Substitutions in a nanobody against a Bradyrhizobium response regulator

The target is a response regulator receiver domain-containing protein from Bradyrhizobium.

Target sequence: MAIDRAPKFIGRPAFSPLRFGDLRTSQGLSPVTIPFIAVVDDDEALCSSLVDLMRSIGYRAEPFASAEAFLVSPNRFGLHCIIADIHMPGMGGLNLLRALHEQGIVTPVVLITALTDKHLDEEAASRGALCLLRKPFEISSLLDHIDRSLRQ

Starting nanobody, numbered sequentially along the chain: QVQLVESGGGLVQAGGSLRLSCAASRYIFGNNIMAWFRRAPGKEREFVAAIPGFNGWTYYADSVKGRFTISRDHAKNTVSLQMNSLRPEDTAVYYCAISDLRYVSSEAEDYDYWGQGTRVTVSA

Predicted structure:
């Protein structure tokens, strides 16, 4: 039995999560890791296109139609980057950031949005998002942000 | 390899304050999680506080929340723990540790590098 004392910020996943890699000296060599990307967006067509794009460049990727579906996935602990829409039915991307904080998940989040409100950039940054991209966004810009989150 | 050196420990009366510091031999604030653990005599190491290098989110054990503050200084490549309203039960050796996981863990085995510790003694 696991005593689930899941404090708001701490959890131990049931599987071996992805690591950034460069501090693990006990193995003698850095392990080869394939980046694992989550796409959280209720727009099925965009979500599918982004997952296909990630897979086409050699990444693992998983789609989620809602923030709630993502937050119960066992894979949420092993992600290298999360792409999330701000406006979704139910929980939006800004509240998803708060939920990630409460679960202790510190994976970088790229927020995307069709909204034009100027204050969203500041709000996204204050909540710890890596960046905010407005739709339609350039694929090269998205890939650059993901690349930087993978490197350090 | 990264080397971690803690400092700032000492003897203090209950109700007092101490500030611990952890210096790292190389830059550590990218995709790493820095944490403080402590070990009281006869007990296992327990989680105290953590701060990811990527963002400014902070995490605290319930026993220290509101009294301790973890912070970082990118320019000095240090992590600090401000300890206020100290109690005798805070007496322990305090350790700085680093993990490269994508989530904050309260389990010591999830941290890859450790300092040698600094002793804090809180007298009644």
């Amino acid at each position: 039995m696991a005593i689930d004392r899941a404090p708001k910020f701490i959890g131990r996943p049931a599987f071996s999560p992805l690591r950034f890699g460069d501090l693990r000296t006990s193995q003698g060599l850095s392990p080869v890791t394939i980046p694992f990307i989550a796409v959280v967006d209720d727009d099925e067509a965009l979500c599918s296109s982004l997952v296909d794009l990630m897979r086409s460049i050699g990444y693992r990727a998983e789609p989620f139609a809602s923030a709630e579906a993502f937050l119960v996935s066992p894979n949420r602990f092993g992600l290298h980057c999360i792409i999330a829409d701000i406006h979704m039915p139910g929980m939006g991307g800004l509240n998803l950031l708060r939920a990630l904080h409460e679960q202790g998940i510190v994976t970088p989040v790229v927020l995307i949005t069709a909204l034009t409100d100027k204050h969203l950039d500041e709000e996204a940054a204050s909540r710890g998002a890596l960046c905010l991209l407005r739709k339609p966004f350039e694929i090269s810009s998205l890939l650059d942000h993901i690349d930087r989150s993978l490197r350090q | 390899q990264v080397q971690l050196v803690e400092s700032g420990g000492g003897l203090v009366q209950a109700g007092g304050s101490l500030r611990l510091s952890c210096a790292a031999s190389r830059y550590i604030f990218g995709n790493n999680i820095m944490a403080w653990f402590r070990r009281a005599p006869g007990k296992e190491r327990e989680f105290v506080a953590a701060i990811p290098g990527f963002n400014g989110w902070t995490y605290y054990a319930d026993s220290v929340k509101g009294r301790f503050t973890i912070s970082r200084d990118h320019a000095k490549n240090t992590v600090s723990l401000q300890m206020n309203s100290l109690r005798p039960e805070d007496t322990a050796v305090y350790y700085c540790a680093i993990s490269d996981l994508r989530y904050v863990s309260s389990e010591a085995e999830d941290y890859d590098y450790w300092g040698q510790g600094t002793r804090v003694t809180v007298s009644a």

Every structure and binding outcome here is computed, not measured.

The Y59I+L101Y mutant shows greatly reduced predicted binding, so the starting design remains the incumbent. In CDR2, Tyr59 lies against target Phe9, His101, Gly104 and Val106 and hydrogen-bonds to the His101 backbone. In CDR3, Leu101 meets target Arg19. The mutant cannot be placed reliably. Isoleucine lacks tyrosine's ring and hydroxyl, a plausible cost, but the added bulk at binder position 101 could also contribute.

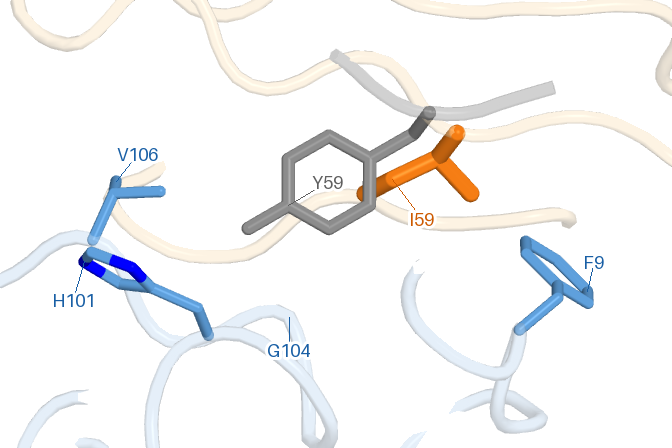
Y59I beside target Phe9, His101, Gly104 and Val106, with the old side chain gray, the new one orange and the target blue. In every panel, a dashed line is a polar contact in that particular model; the text follows the consensus of the predictions, so the two can differ.

For R26S+S106D, the model expects binding to hold about level, and the incumbent stays. Arg26 in CDR1 only grazes target Asp22 and Leu23, and serine makes no lasting contact. Ser106 in CDR3 rests on target Ile10, while aspartate just brushes Ile10 and Gly11. Neither original side chain appears essential.

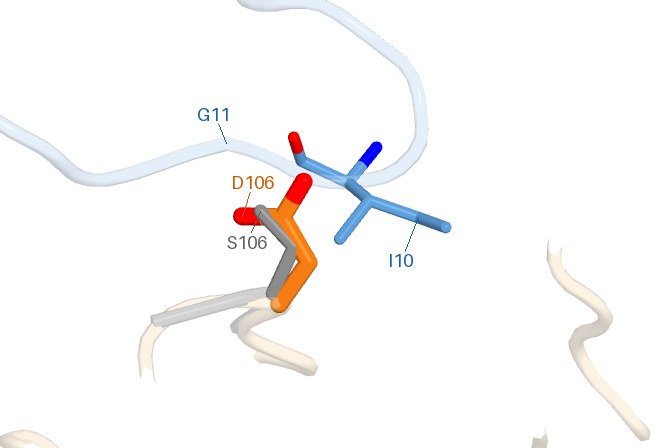
S106D with target Ile10 and Gly11.

The predicted outcome of N31R+W57R for target engagement is a large loss, and the pair is dropped. Asn31 in CDR1 touches target Phe20 and Gln152 and hydrogen-bonds to the Ser149 backbone. Trp57 in CDR2 covers target His101, Val106 and Gly128. No dependable complex emerges with the two arginines. A flexible, charged chain may be a poor replacement for the broad indole ring, though either substitution could be responsible.

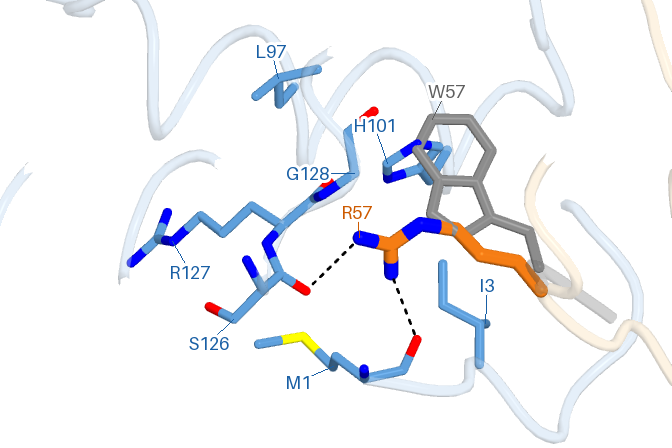
W57R near target Leu97, His101, Arg127 and Gly128.

The P52E+R102K mutant shows sharply reduced binding in the prediction and is set aside. Pro52 in CDR2 sits against target Val106, while Arg102 in CDR3 pairs backbone to backbone with that valine and touches target Phe20. The mutant's placement is uncertain. Lysine preserves the positive charge, so a carboxylate beside the hydrophobic valine is the likelier problem on chemical grounds.

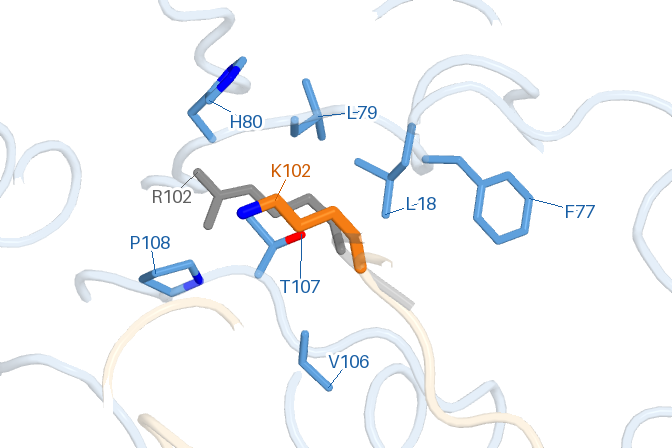
R102K among target Leu18, His80, Val106, Thr107 and Pro108.

For W57N+I98M, the model expects binding to fall, and the incumbent stands. Binder Asn57 still touches target His101 and hydrogen-bonds to the Arg127 backbone, but gives up tryptophan's contacts with Val106 and Gly128. In CDR3, Met98 loses isoleucine's contact with target Leu23, and binder Asp100 loses its salt bridge to target Arg19. Reduced nonpolar coverage may outweigh the new hydrogen bonding.

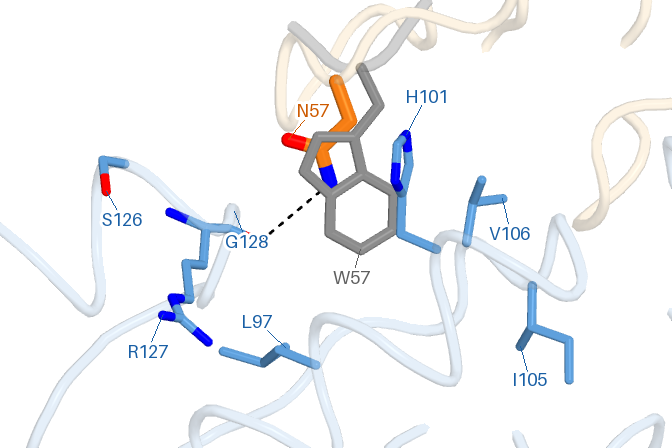
W57N with target His101, Val106, Arg127 and Gly128.

The computed outcome of G56D+Y113F is an improvement, and this mutant becomes the incumbent. Position 56 in CDR2 has no stable target contact as either residue. Tyr113 in CDR3 touches target Leu23 and hydrogen-bonds to its backbone, whereas phenylalanine does neither. Binder Trp57 gains contact with target Leu97, but other contacts lapse, so the interface does not clearly explain the gain.

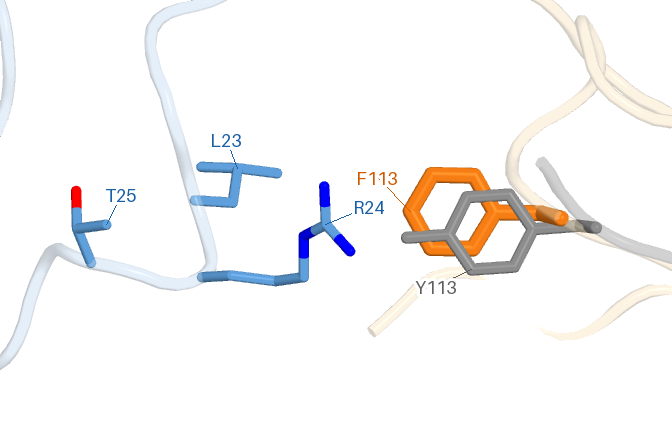
Y113F near target Leu23, Arg24 and Thr25.

The N31R+D110E mutant shows reduced predicted binding and is not kept. Binder Asn31 hydrogen-bonds to the backbone of target Ser149 and Gln152, while arginine spreads over Phe20, Leu150, Arg151 and Gln152. In CDR3, Glu110 keeps aspartate's hydrogen bond to target Arg19 and adds a salt bridge to Arg12. However, binder Trp57 loses its contacts with target Leu97, Arg127 and Gly128, which may cost more than these additions return.

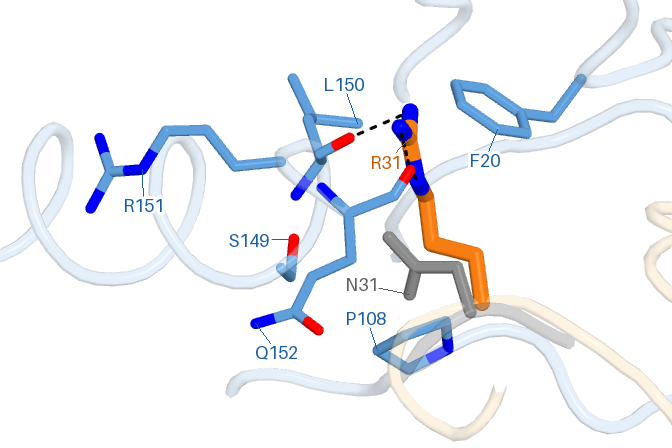
N31R beside target Phe20 and Ser149 through Gln152.

For Y59I+R102Y, binding is expected to fall, leaving the incumbent in place. Binder Ile59 touches only target Phe9, giving up tyrosine's contacts with Pro7, His101, Gly104 and Val106. Binder Tyr102 keeps the backbone pairing with target Val106 and adds contacts that include Leu18, His80 and Thr107, as the nanobody shifts. Both mutants carrying Y59I fare poorly, which implicates the loss of Tyr59 without isolating it.

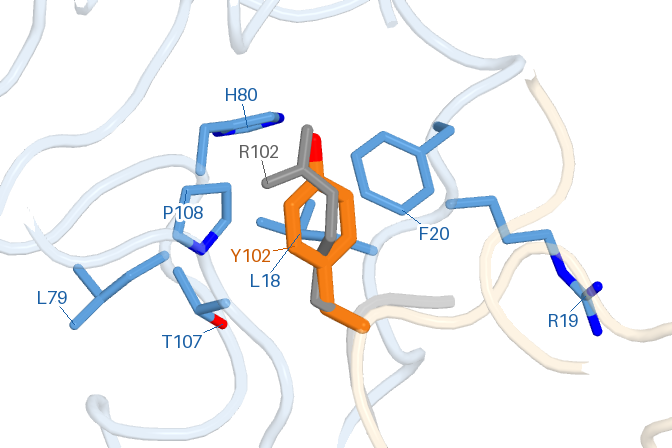
R102Y among target Leu18, Arg19, Phe20, His80 and Thr107.

The modelled outcome of W57G+E109Y is a large loss, and both substitutions are discarded. The incumbent's Trp57 spans target Leu97, Leu100, His101, Val106, Arg127 and Gly128, whereas Glu109 in CDR3 has no consistent partner. The mutant yields no trustworthy binding arrangement. Glycine removes the whole side chain and loosens the loop, a likely cause, although the new tyrosine cannot be ruled out.

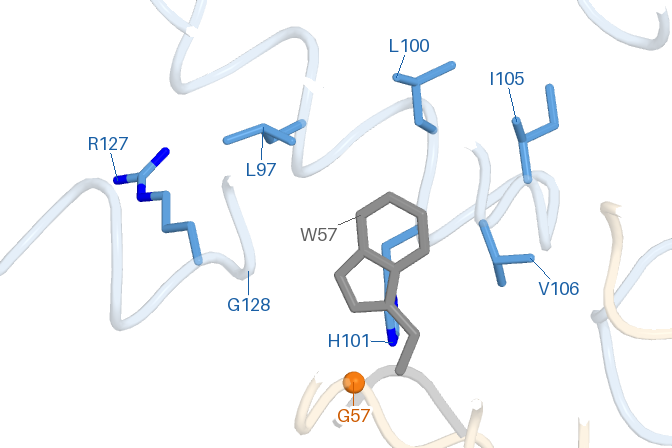
W57G with target Leu97, Leu100, His101, Val106 and Arg127.

The I28T+D100R mutant shows improved predicted binding and becomes the incumbent. In CDR1, Thr28 grazes target Gln152, where isoleucine has no steady contact. In CDR3, Arg100 trades aspartate's salt bridge with target Arg19 for contact with Phe20. Arginine's long chain and flat cationic tip can suit an aromatic ring. Binder Asn31 also gains hydrogen bonds to the backbone of target Arg148 and Arg151, so the benefit may be partly indirect.

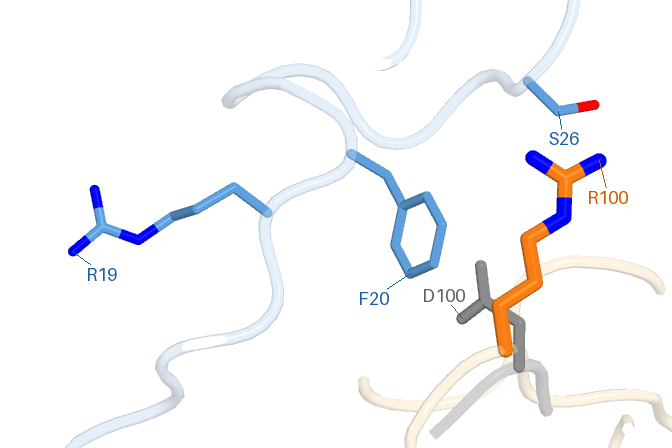
D100R near target Arg19, Phe20 and Ser26.

For N31T+M34L, the model expects binding to rise, and both substitutions are carried forward. Binder Asn31 hydrogen-bonds to the backbone of target Arg148, Ser149 and Arg151. Threonine keeps only the Arg151 bond but nestles against target Pro108 and Ser149. Its methyl and hydroxyl groups plausibly suit this mixed surface. Position 34 in CDR1 has no lasting target contact before or after, though leucine could alter how the loop is supported.

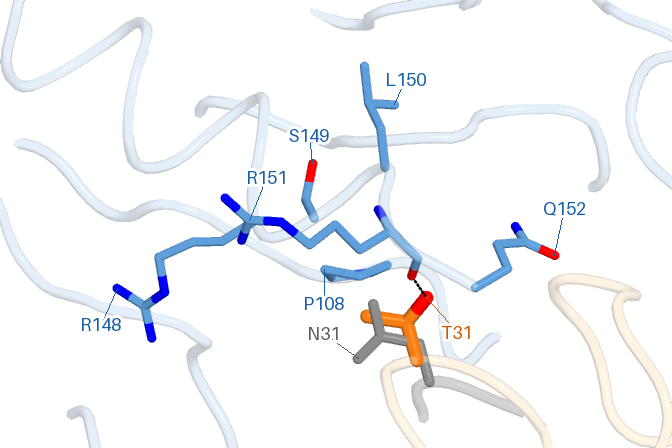
N31T beside target Pro108, Arg148, Ser149 and Arg151.

The predicted outcome of P52M+R100I is a loss, so the incumbent is retained. Binder Met52 touches target Val106 as proline does, while binder Ile100 meets target Gln152 instead of Phe20. Losing either proline's rigidity or arginine's contact with the aromatic ring could account for the decline.

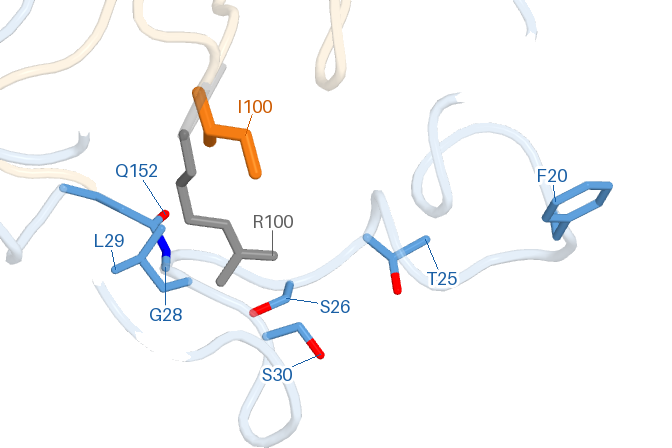
R100I with target Phe20, Ser26, Leu29 and Gln152.

The R100N+V104F mutant shows reduced binding in the model and is dropped. Binder Asn100 keeps contact with target Phe20, hydrogen-bonds to its backbone and reaches Leu23. In CDR3, Phe104 retains valine's backbone pairing with target Gly104 but leaves Ile10 for Ile3 and Pro7. The nanobody moves, perhaps to accommodate the ring, and the added contacts apparently do not compensate.

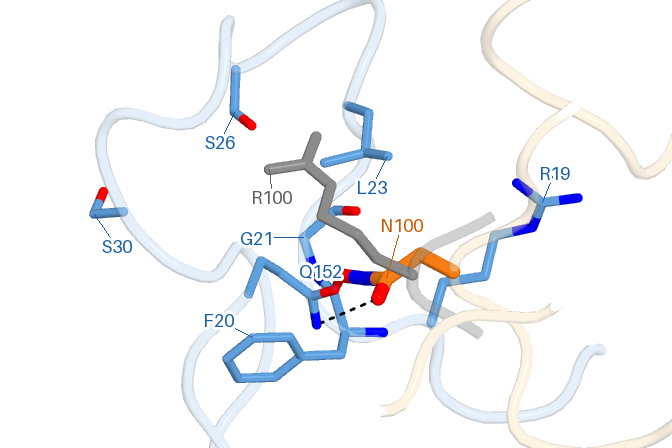
R100N near target Arg19, Phe20, Gly21 and Leu23.

For T31N+R100D, the model expects binding to fall steeply, and the incumbent stays. Both substitutions restore starting residues. Binder Asn31 meets target Phe20 and Gln152 in place of threonine's Pro108, Ser149 and Arg151. Binder Asp100 recovers its salt bridge to target Arg19 and its contact with Leu23, and binder Asp112 engages both too. The reversal supports Thr31 and Arg100 as a pair and suggests that these salt bridges are a poor exchange for them.

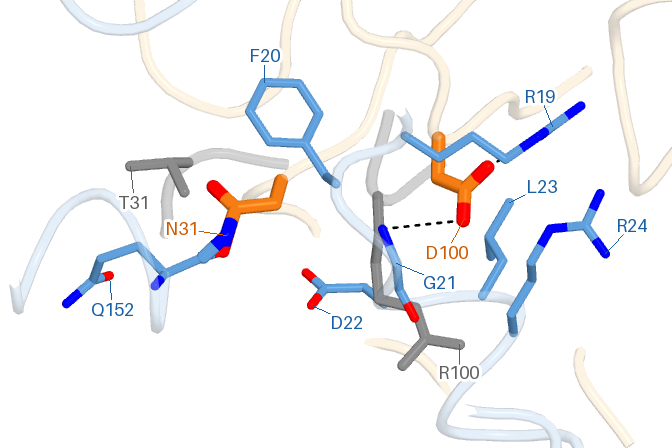
T31N+R100D with target Arg19, Phe20, Leu23 and Gln152.

The computed outcome of F54Y+R102N is a loss, and neither substitution is kept. In CDR2, Tyr54 keeps phenylalanine's contact with target Pro108 and adds hydrogen bonds to the Val106 and Thr107 backbone. Binder Asn102 still pairs with target Val106 and finds the Phe77 and Leu79 backbone, but loses arginine's reach to Pro108 and Ser149. Binder Thr31 also loses its bond to target Arg151. The new polar contacts may not repay the cost of shedding water.

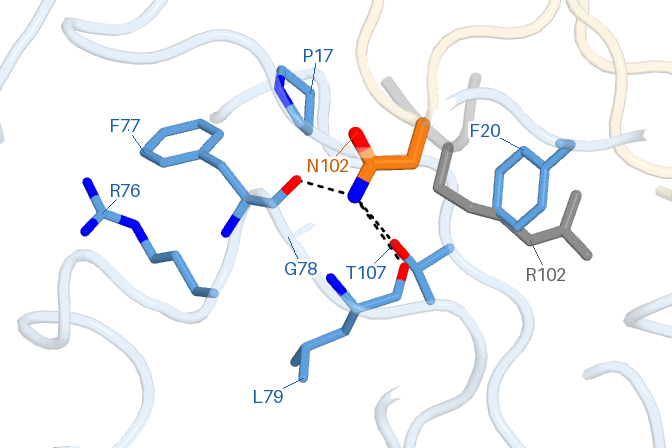
R102N among target Phe20, Phe77, Leu79 and Thr107.

The P52E+Y103V mutant shows greatly reduced predicted binding, and the incumbent stands. Binder Pro52 rests on target Val106, and Tyr103 in CDR3 lies against target Pro17 and Phe77. The mutant has no reliable placement. Valine may be too short to replace the ring, and a second large loss involving P52E suggests that glutamate is unwelcome there, though neither substitution is tested alone.

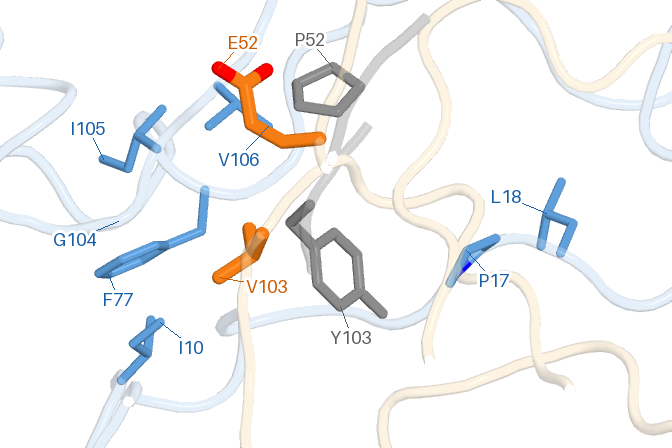
P52E+Y103V with target Pro17, Phe77 and Val106.

The best design carries I28T+N31T+M34L+G56D+D100R+Y113F. It is predicted to bind far better than the starting nanobody, and its interface is modelled with confidence.

Final sequence: QVQLVESGGGLVQAGGSLRLSCAASRYTFGTNILAWFRRAPGKEREFVAAIPGFNDWTYYADSVKGRFTISRDHAKNTVSLQMNSLRPEDTAVYYCAISRLRYVSSEAEDYDFWGQGTRVTVSA

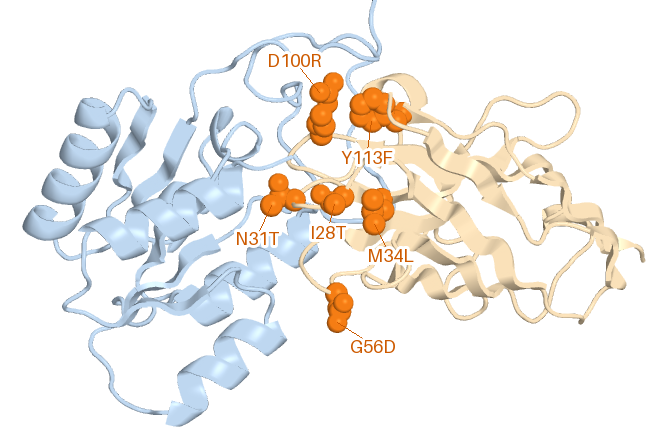
The final complex, with the target pale blue, the binder pale orange and the side chains that differ from the start as orange spheres.

The predictions favor a binder that covers the target's Val106 and Pro108 with nonpolar side chains, here Ile33, Pro52 and Phe54. Around target His101 they favor large aromatics that can also donate a hydrogen bond, as binder Trp57 and Tyr59 do. In CDR3 they favor a long Arg102 and a compact Val104, whose backbones pair with the target loop from Gly104 to Thr107, and an aromatic Tyr103 against target Pro17 and Phe77. The best-supported gain is the combination of a small Thr31 near the target's C-terminus and Arg100 against target Phe20.

The predictions disfavor mutants with glutamate at binder position 52, arginine at 31, or no aromatic ring at 57, 59 or 103. Contacts with target Leu23 appear dispensable, and extra salt bridges or hydrogen bonds do not by themselves signal better predicted binding. Because the substitutions come in pairs, each preference at a single position remains an inference.